# Mutating a nanobody against a phage tail protein

The target is a phage tail protein from Gammaproteobacteria.

Target sequence: MAKVTELKKPIKRGEKEITSINFQEPNSGSLRGLELMAIMRMDVTQVRKLVPRISDITEAEFDTLCPADLASVCADVVGFFME

Starting nanobody, numbered sequentially along the chain: QVQLQESGGGLVQAGGSLRLSCAASAAISSFLAVGWYRQAPGKERAAAAAAFSNGLTYAADSVKGRFTISRDNAKNTVYLQMNSLKPEDTAVYYCAAIADSGTLKRYWGQGTQVTVSS

Predicted structure:
Amino acid sequence: MAKVTELKKPIKRGEKEITSINFQEPNSGSLRGLELMAIMRMDVTQVRKLVPRISDITEAEFDTLCPADLASVCADVVGFFME
Amino acid sequence: QVQLQESGGGLVQAGGSLRLSCAASAAISSFLAVGWYRQAPGKERAAAAAAFSNGLTYAADSVKGRFTISRDNAKNTVYLQMNSLKPEDTAVYYCAAIADSGTLKRYWGQGTQVTVSS
């Protein structure tokens, strides 16, 4: 199952603007080396490591998220584990 | 054992509102999350909304903007304000608590029926 997170503040990538992030559903491979409970607690360091594994956003691009967008990303990522 | 007691379900016309409550027998701050799942007729139970211990919330796309979850730690109670209800929201709503453990064990209430008539 995929999830699209709309960004309040677009990410700049050269002359291109990224207005949404498309997340793919994580699996045991993409979660390897991460702490599931930390992700469920929305630990930003752990989410930062996961995001590039399940989207086309780099860690550097993740680091530019405004607080509102960071909260949205964390909530949408956690949504994959709510089932 | 954790006990969860739902209240506030019932029959409401489309466009109407309901507020569900879930009272927990243990401190809701001790769980990773407390929230609501729902099971519509003929469908699998799915997460609707949850309040996490860090203060952030989750809402499924189907209810975003219409459902608001909140918590009162002093009363060990989580609330679901359901606005702009649609017939598609008809379901049994279950309070659920997600354990703060590596298993992510769910504890379930008994459910409360919400029926939205056209």

All structures and effects described here come from computation, and none has been measured in an experiment.

## 1. L56V

The first candidate shortens L56, a residue in the binder's CDR2 that rests against the target's M42. The modelled interaction gets stronger, and L56V is carried forward in the best design so far. V56 keeps the contact with M42 and adds one with A75, on a target helix. The compact valine probably fits this nonpolar patch more closely than leucine does.

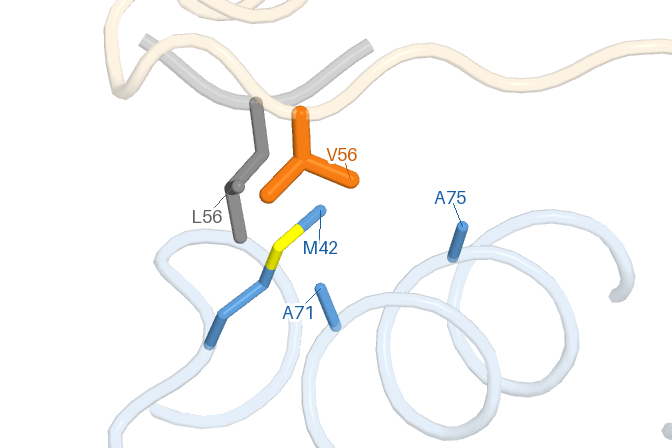
L56V near target M42, A71 and A75, with the old side chain gray, the new one orange and target residues blue. Dashes in these pictures mark polar contacts in a single prediction; the text goes by what most predictions agree on, which may be fewer bonds.

## 2. D100Y

In the binder's CDR3, D100 forms a salt bridge with the target's R41. Replacing it with tyrosine makes the modelled interaction much weaker, and the mutation is dropped. No reliable binding pose emerges. A neutral ring cannot pair charges with arginine, and its bulk may also crowd the site.

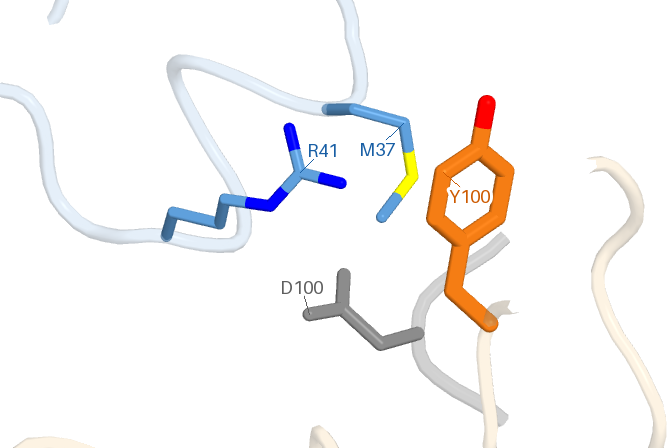
D100Y, laid onto the earlier pose, with target M37 and R41.

## 3. Y58R and R106L

Binder Y58, in CDR2, lies against the target's A75 and G79, while R106, in CDR3, hydrogen-bonds to the backbone of target F81 and M82. With both mutated, the modelled interaction weakens sharply and the pose becomes uncertain, so neither is kept. Leucine's side chain cannot donate hydrogen bonds, which is a plausible cause, but the two effects cannot be separated here.

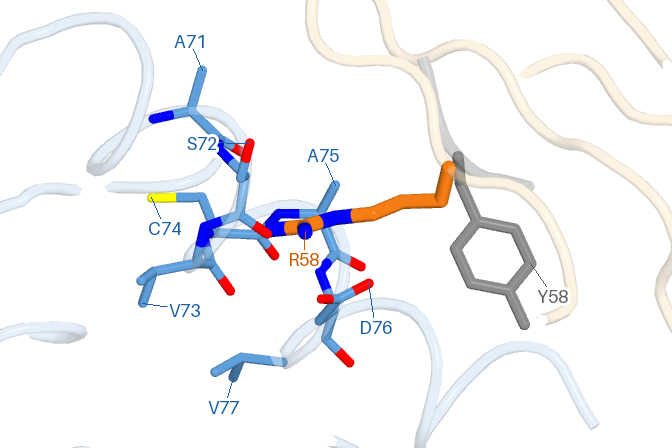
Y58R, laid onto the earlier pose, with target residues A71 through V77.

## 4. A50F

This candidate enlarges A50, a binder CDR2 residue that only grazes the target's M82. The modelled interaction hardly changes, and alanine stays. F50 does make fuller contact with M82. Other binder residues already surround that methionine, so another nonpolar neighbor may have little to add.

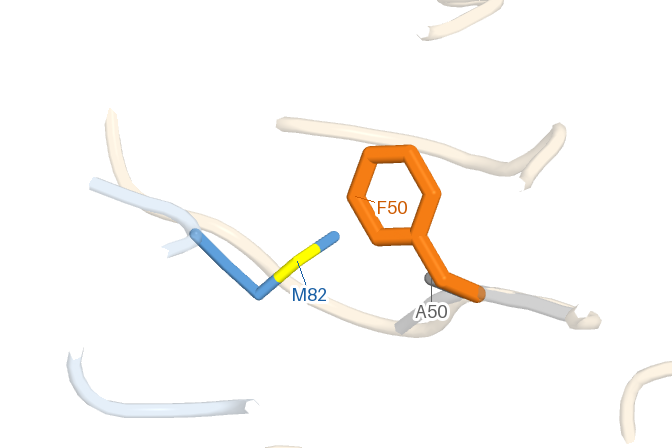
A50F beside target M82.

## 5. S101D and G102H

S101 and G102, neighbors in the binder's CDR3, both brush the target's M37. Mutating them together leaves the modelled interaction about as strong as before, and the pair is not adopted. H102 settles against M37, D101 remains peripheral, and the backbone of binder D100 gains a hydrogen bond to target R41. These added contacts bring no evident net benefit.

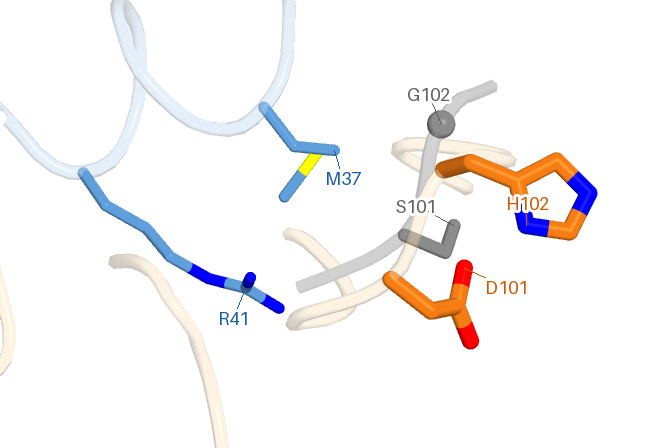
G102H and S101D with target M37 and R41.

## 6. D100F

Phenylalanine now replaces binder D100, the salt-bridge partner of target R41. The result is a far weaker modelled interaction, and the aspartate is retained. The candidate has no dependable pose. Since tyrosine and phenylalanine fare alike, the likely problem is what they share: a large ring in place of a small, charged group.

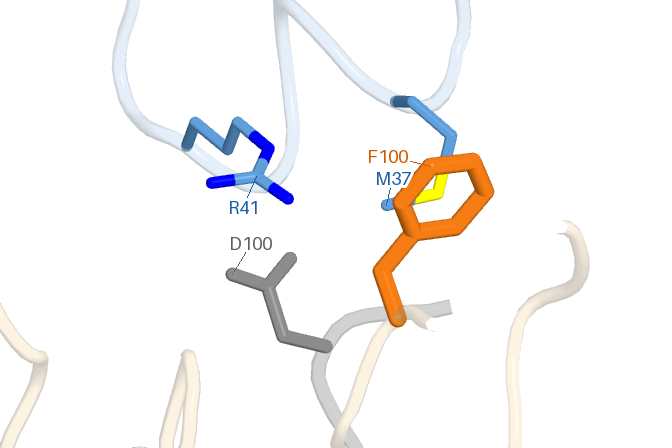
D100F with target M37 and R41.

## 7. A50W and R106W

Tryptophan replaces both binder A50, at the fringe of target M82, and binder R106, which hydrogen-bonds to the backbone of target F81 and M82. The modelled interaction becomes much weaker, and both mutations are discarded.

W50 lies against M82, but W106 scarcely reaches it and makes neither backbone bond. Binder L104 also loses contact with target M40. The missing hydrogen bonds are a likely cause, although crowding by either large ring could contribute.

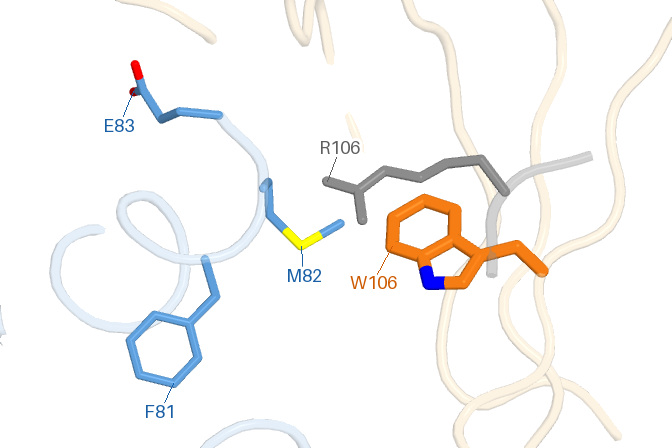
R106W with target F81, M82 and E83.

## 8. D100E and R106T

This candidate lengthens binder D100, which pairs with target R41, and shortens binder R106, which reaches the backbone of target F81 and M82. A large weakening of the modelled interaction follows, and the best design so far stands.

The pose cannot be assigned with confidence. Glutamate preserves the charge but may misplace it, and threonine is probably too short to stand in for arginine. Either mutation could account for the result.

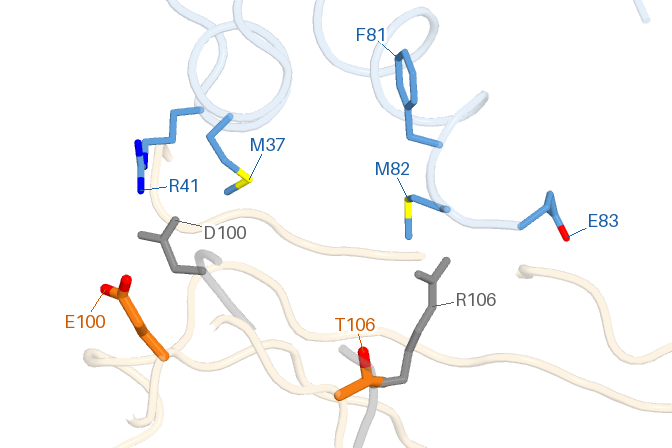
R106T and D100E, laid onto the earlier pose, with target M37, R41, F81, M82 and E83.

## 9. G102Y

Binder G102, in light contact with target M37, becomes tyrosine. The modelled interaction is far weaker, so glycine remains. There is no trustworthy pose to explain why. Histidine was tolerated here alongside S101D, which argues against a strict need for glycine; the longer tyrosine may simply fit poorly.

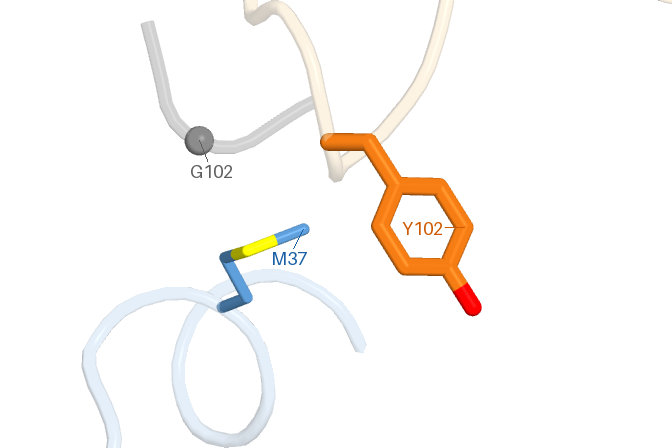
G102Y beside target M37.

## 10. L104I

In the binder's CDR3, L104 nestles against M37 and M40 on a target helix. Exchanging it for its isomer isoleucine greatly weakens the modelled interaction, and the mutation is set aside. The candidate finds no convincing pose. Isoleucine is similarly hydrophobic but branches closer to the backbone, which suggests that shape matters at this position.

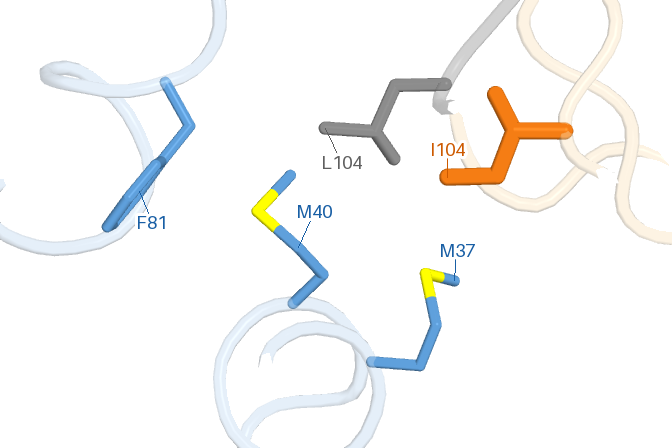
L104I, laid onto the earlier pose, with target M37, M40 and F81.

## 11. T57I and R106M

Binder T57, in CDR2, makes glancing contact with target A75, and binder R106 bonds to the backbone of target F81 and M82. After both are mutated, the modelled interaction is much weaker, and neither change survives.

The pose is again unresolved. Methionine offers much of arginine's length without its hydrogen-bond donors. Every candidate lacking R106 has done poorly, which points to those donors, though each also carried a second mutation.

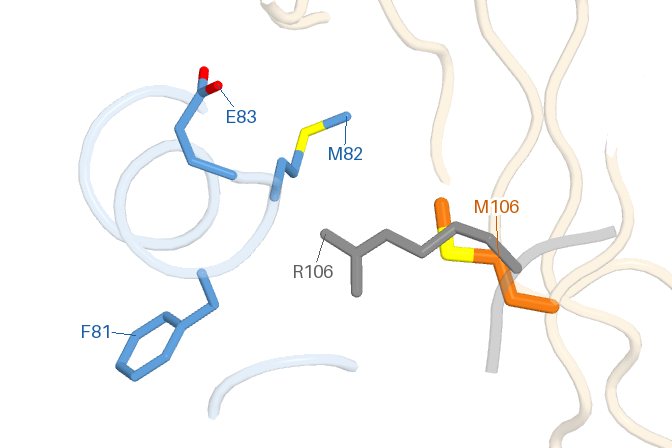
R106M, laid onto the earlier pose, with target F81, M82 and E83.

## 12. F52W and Y58F

Two aromatic residues in the binder's CDR2 change: F52, which sits against target M42, V78 and M82, and Y58, which covers target A75 and G79. The modelled interaction gets weaker, and the pair is rejected.

W52 keeps the old contacts and also reaches target M40. However, F58 loses A75, and binder R106 loses its hydrogen bond to the M82 backbone. One or both mutations may shift the binder enough to cost more than the new contact provides.

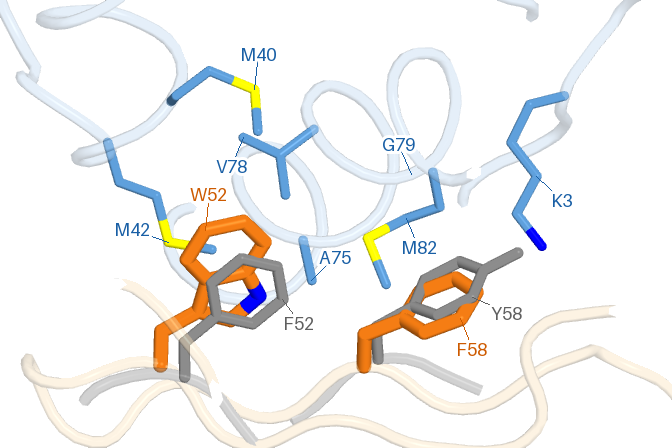
F52W and Y58F with target K3, M40, M42, A75, V78, G79 and M82.

## 13. F52W and D100W

Here tryptophans replace binder F52, in the patch formed by target M42, V78 and M82, and binder D100, opposite target R41. The modelled interaction weakens drastically, and the best design so far is unchanged. No credible pose is found. Other aromatic residues at position 100 did comparable damage alone, so D100W is the stronger suspect, though F52W may add to it.

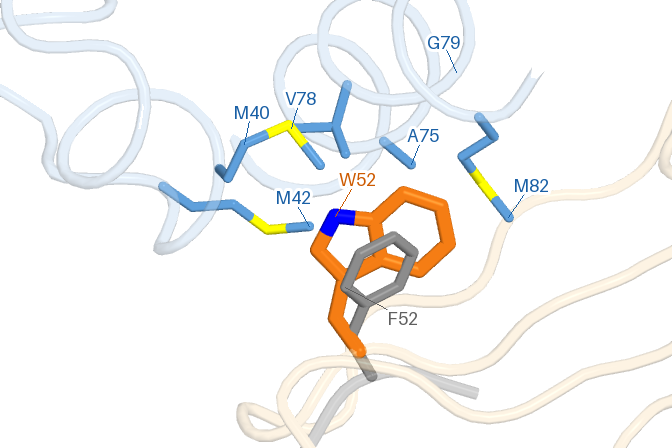
F52W, laid onto the earlier pose, with target M40, M42, A75, V78, G79 and M82.

## 14. L32N and D100Y

L32, in the binder's CDR1, leans on the target's M40 and R41, and binder D100 pairs with that same arginine. This double mutation yields a much weaker modelled interaction and is not kept. Its pose is unreliable. Because D100Y alone had the same effect, the candidate says little about asparagine at position 32.

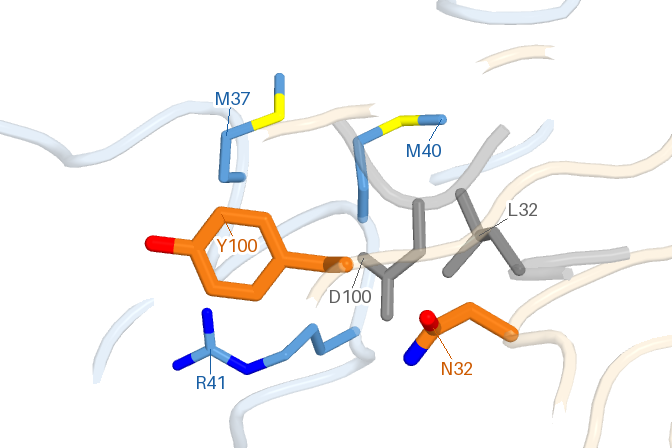
D100Y and L32N with target M37, M40 and R41.

## 15. F52K

Lysine takes the place of binder F52, whose ring contacts target M42, V78 and M82. The modelled interaction becomes far weaker, and phenylalanine stays. No well-defined pose results. The mutation probably costs twice, removing the ring's packing and placing a charge among nonpolar side chains that cannot replace the water around it.

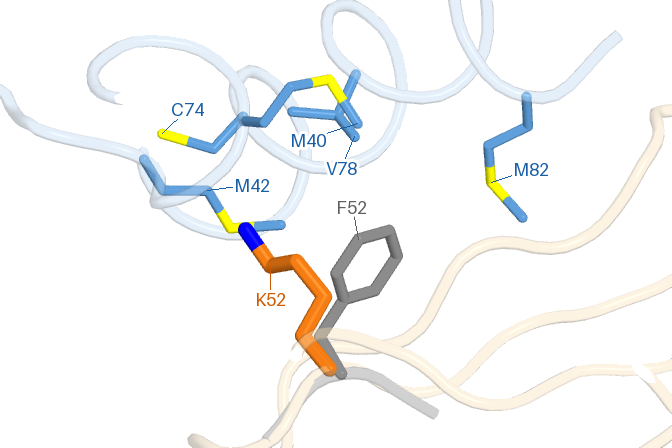
F52K, laid onto the earlier pose, with target M40, M42, C74, V78 and M82.

## 16. T57V and Y58K

This candidate changes binder T57, which just reaches target A75, and binder Y58, which lies over target A75 and G79. The modelled interaction gets much stronger, and both mutations join L56V in the best design so far.

The binder shifts its pose. V57 has no persistent target contact, whereas K58 hydrogen-bonds to target S72 and lies against target D76, forming a salt bridge with it. Binder F52 gains contact with target A75 and G79, and binder A33 with target M82. In exchange, binder V56 leaves target M42, and binder K64 gives up its own salt bridge to D76.

A positive charge at position 58 appears to suit the polar side of this helix, while F52 takes over the surface that tyrosine covered. V57 may still help indirectly, since neither mutation was tried alone.

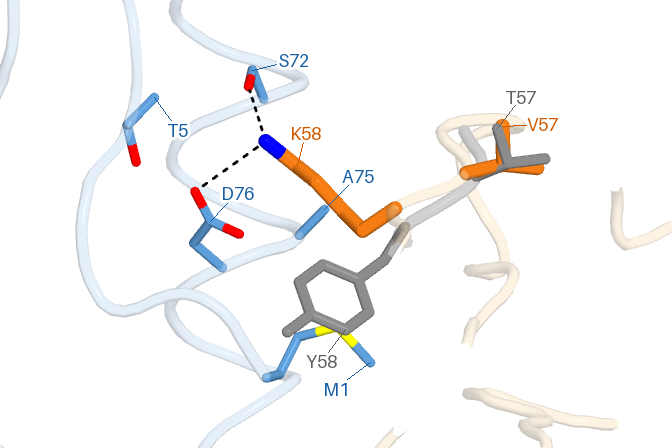
Y58K and T57V, with the old binder laid onto the new pose, near target M1, T5, S72, A75 and D76.

## 17. G102A and L104R

Binder G102 now skims target M37 and R41, and binder L104 rests on target M37 and M40. Mutating both weakens the modelled interaction, so neither is carried forward.

A102 makes no lasting contact, while R104 still touches both methionines. Arginine's aliphatic stem can apparently mimic some of leucine's packing, but its charge may be unwelcome there. The alanine could also disturb the loop.

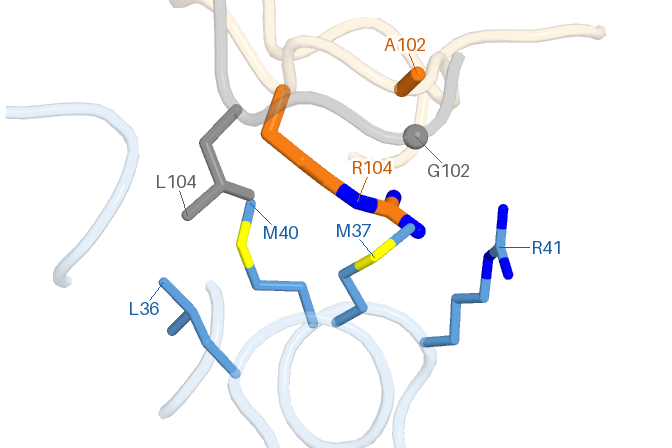
L104R and G102A with target L36, M37, M40 and R41.

## 18. S53R and N54G

In the binder's CDR2, S53 lightly touches target M42. Its neighbor N54 presses against M42 and hydrogen-bonds to the backbone of target A71. With the two replaced, the modelled interaction is much weaker, and the originals are retained.

G54 loses both interactions, and R53 only brushes target R41 and M42. The loss of asparagine's contacts is a likely cause, perhaps compounded by placing a positive charge near R41.

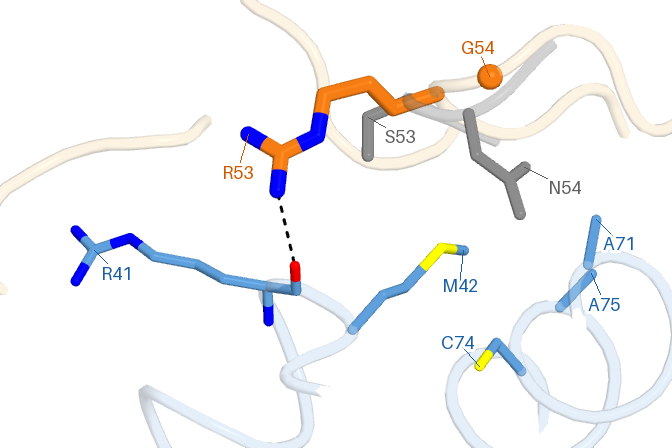
N54G and S53R with target R41, M42, A71, C74 and A75.

## 19. K58R and S101D

Binder K58 engages target S72 and D76, while binder S101 has no stable contact with the target. This pair of mutations strengthens the modelled interaction, and both are kept.

R58 preserves the hydrogen bond to S72 and the salt bridge to D76, and D101 stays clear of the target. The contacts do not explain the gain. Arginine may offer better bonding geometry, or aspartate may act at a distance. The result does suggest that R106L was the liability in candidate 3, although R58 then had T57 as its neighbor.

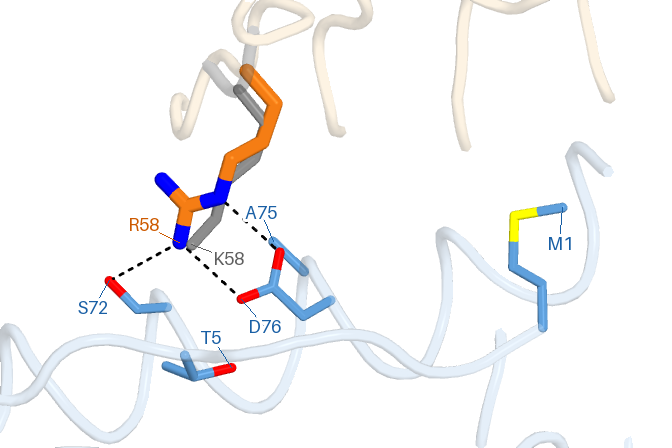
K58R with target M1, T5, S72, A75 and D76.

## What the target asks of a binder

Candidate 19 is the best design overall, differing from the start by L56V, T57V, Y58R and S101D. Its modelled interaction is much stronger than that of the starting nanobody, and its interface is predicted with confidence.

Final sequence: QVQLQESGGGLVQAGGSLRLSCAASAAISSFLAVGWYRQAPGKERAAAAAAFSNGVVRAADSVKGRFTISRDNAKNTVYLQMNSLKPEDTAVYYCAAIADDGTLKRYWGQGTQVTVSS

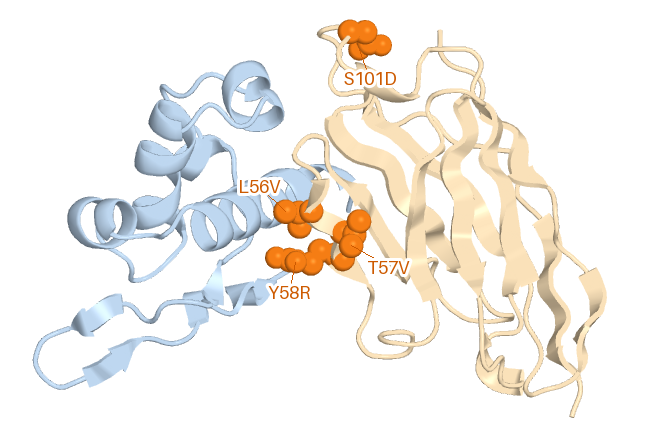
The final complex, with the target pale blue, the binder pale orange and side chains that differ from the start as orange spheres.

The predictions favor closely fitted nonpolar side chains over the target's methionine-rich helical surface. Binder F52 covers target M42, A75, V78 and G79, and the compact V56 meets target A71 and A75. Binder L104 fits against target L36, M37 and M40, while binder L32, A33, Y37 and I98 complete the packing around target M40, F81 and M82.

Around this core, the predictions favor specific polar partners. Binder position 100 calls for aspartate opposite target R41, and position 58 for lysine or arginine facing target S72 and D76. The target's backbone also offers hydrogen bonds, to binder N54 at A71, to binder Y37 at M82, and to binder R106 at M82 and the terminal E83. Replacements of N54 and R106 did poorly, though only paired mutations were tried.

On the binder, the predictions argue against aromatic rings at position 100, lysine at 52, tyrosine at 102 and even isoleucine at 104. Extra bulk at position 50 brings no computed benefit. They favor matching the shape and charge of each patch over simply adding contact.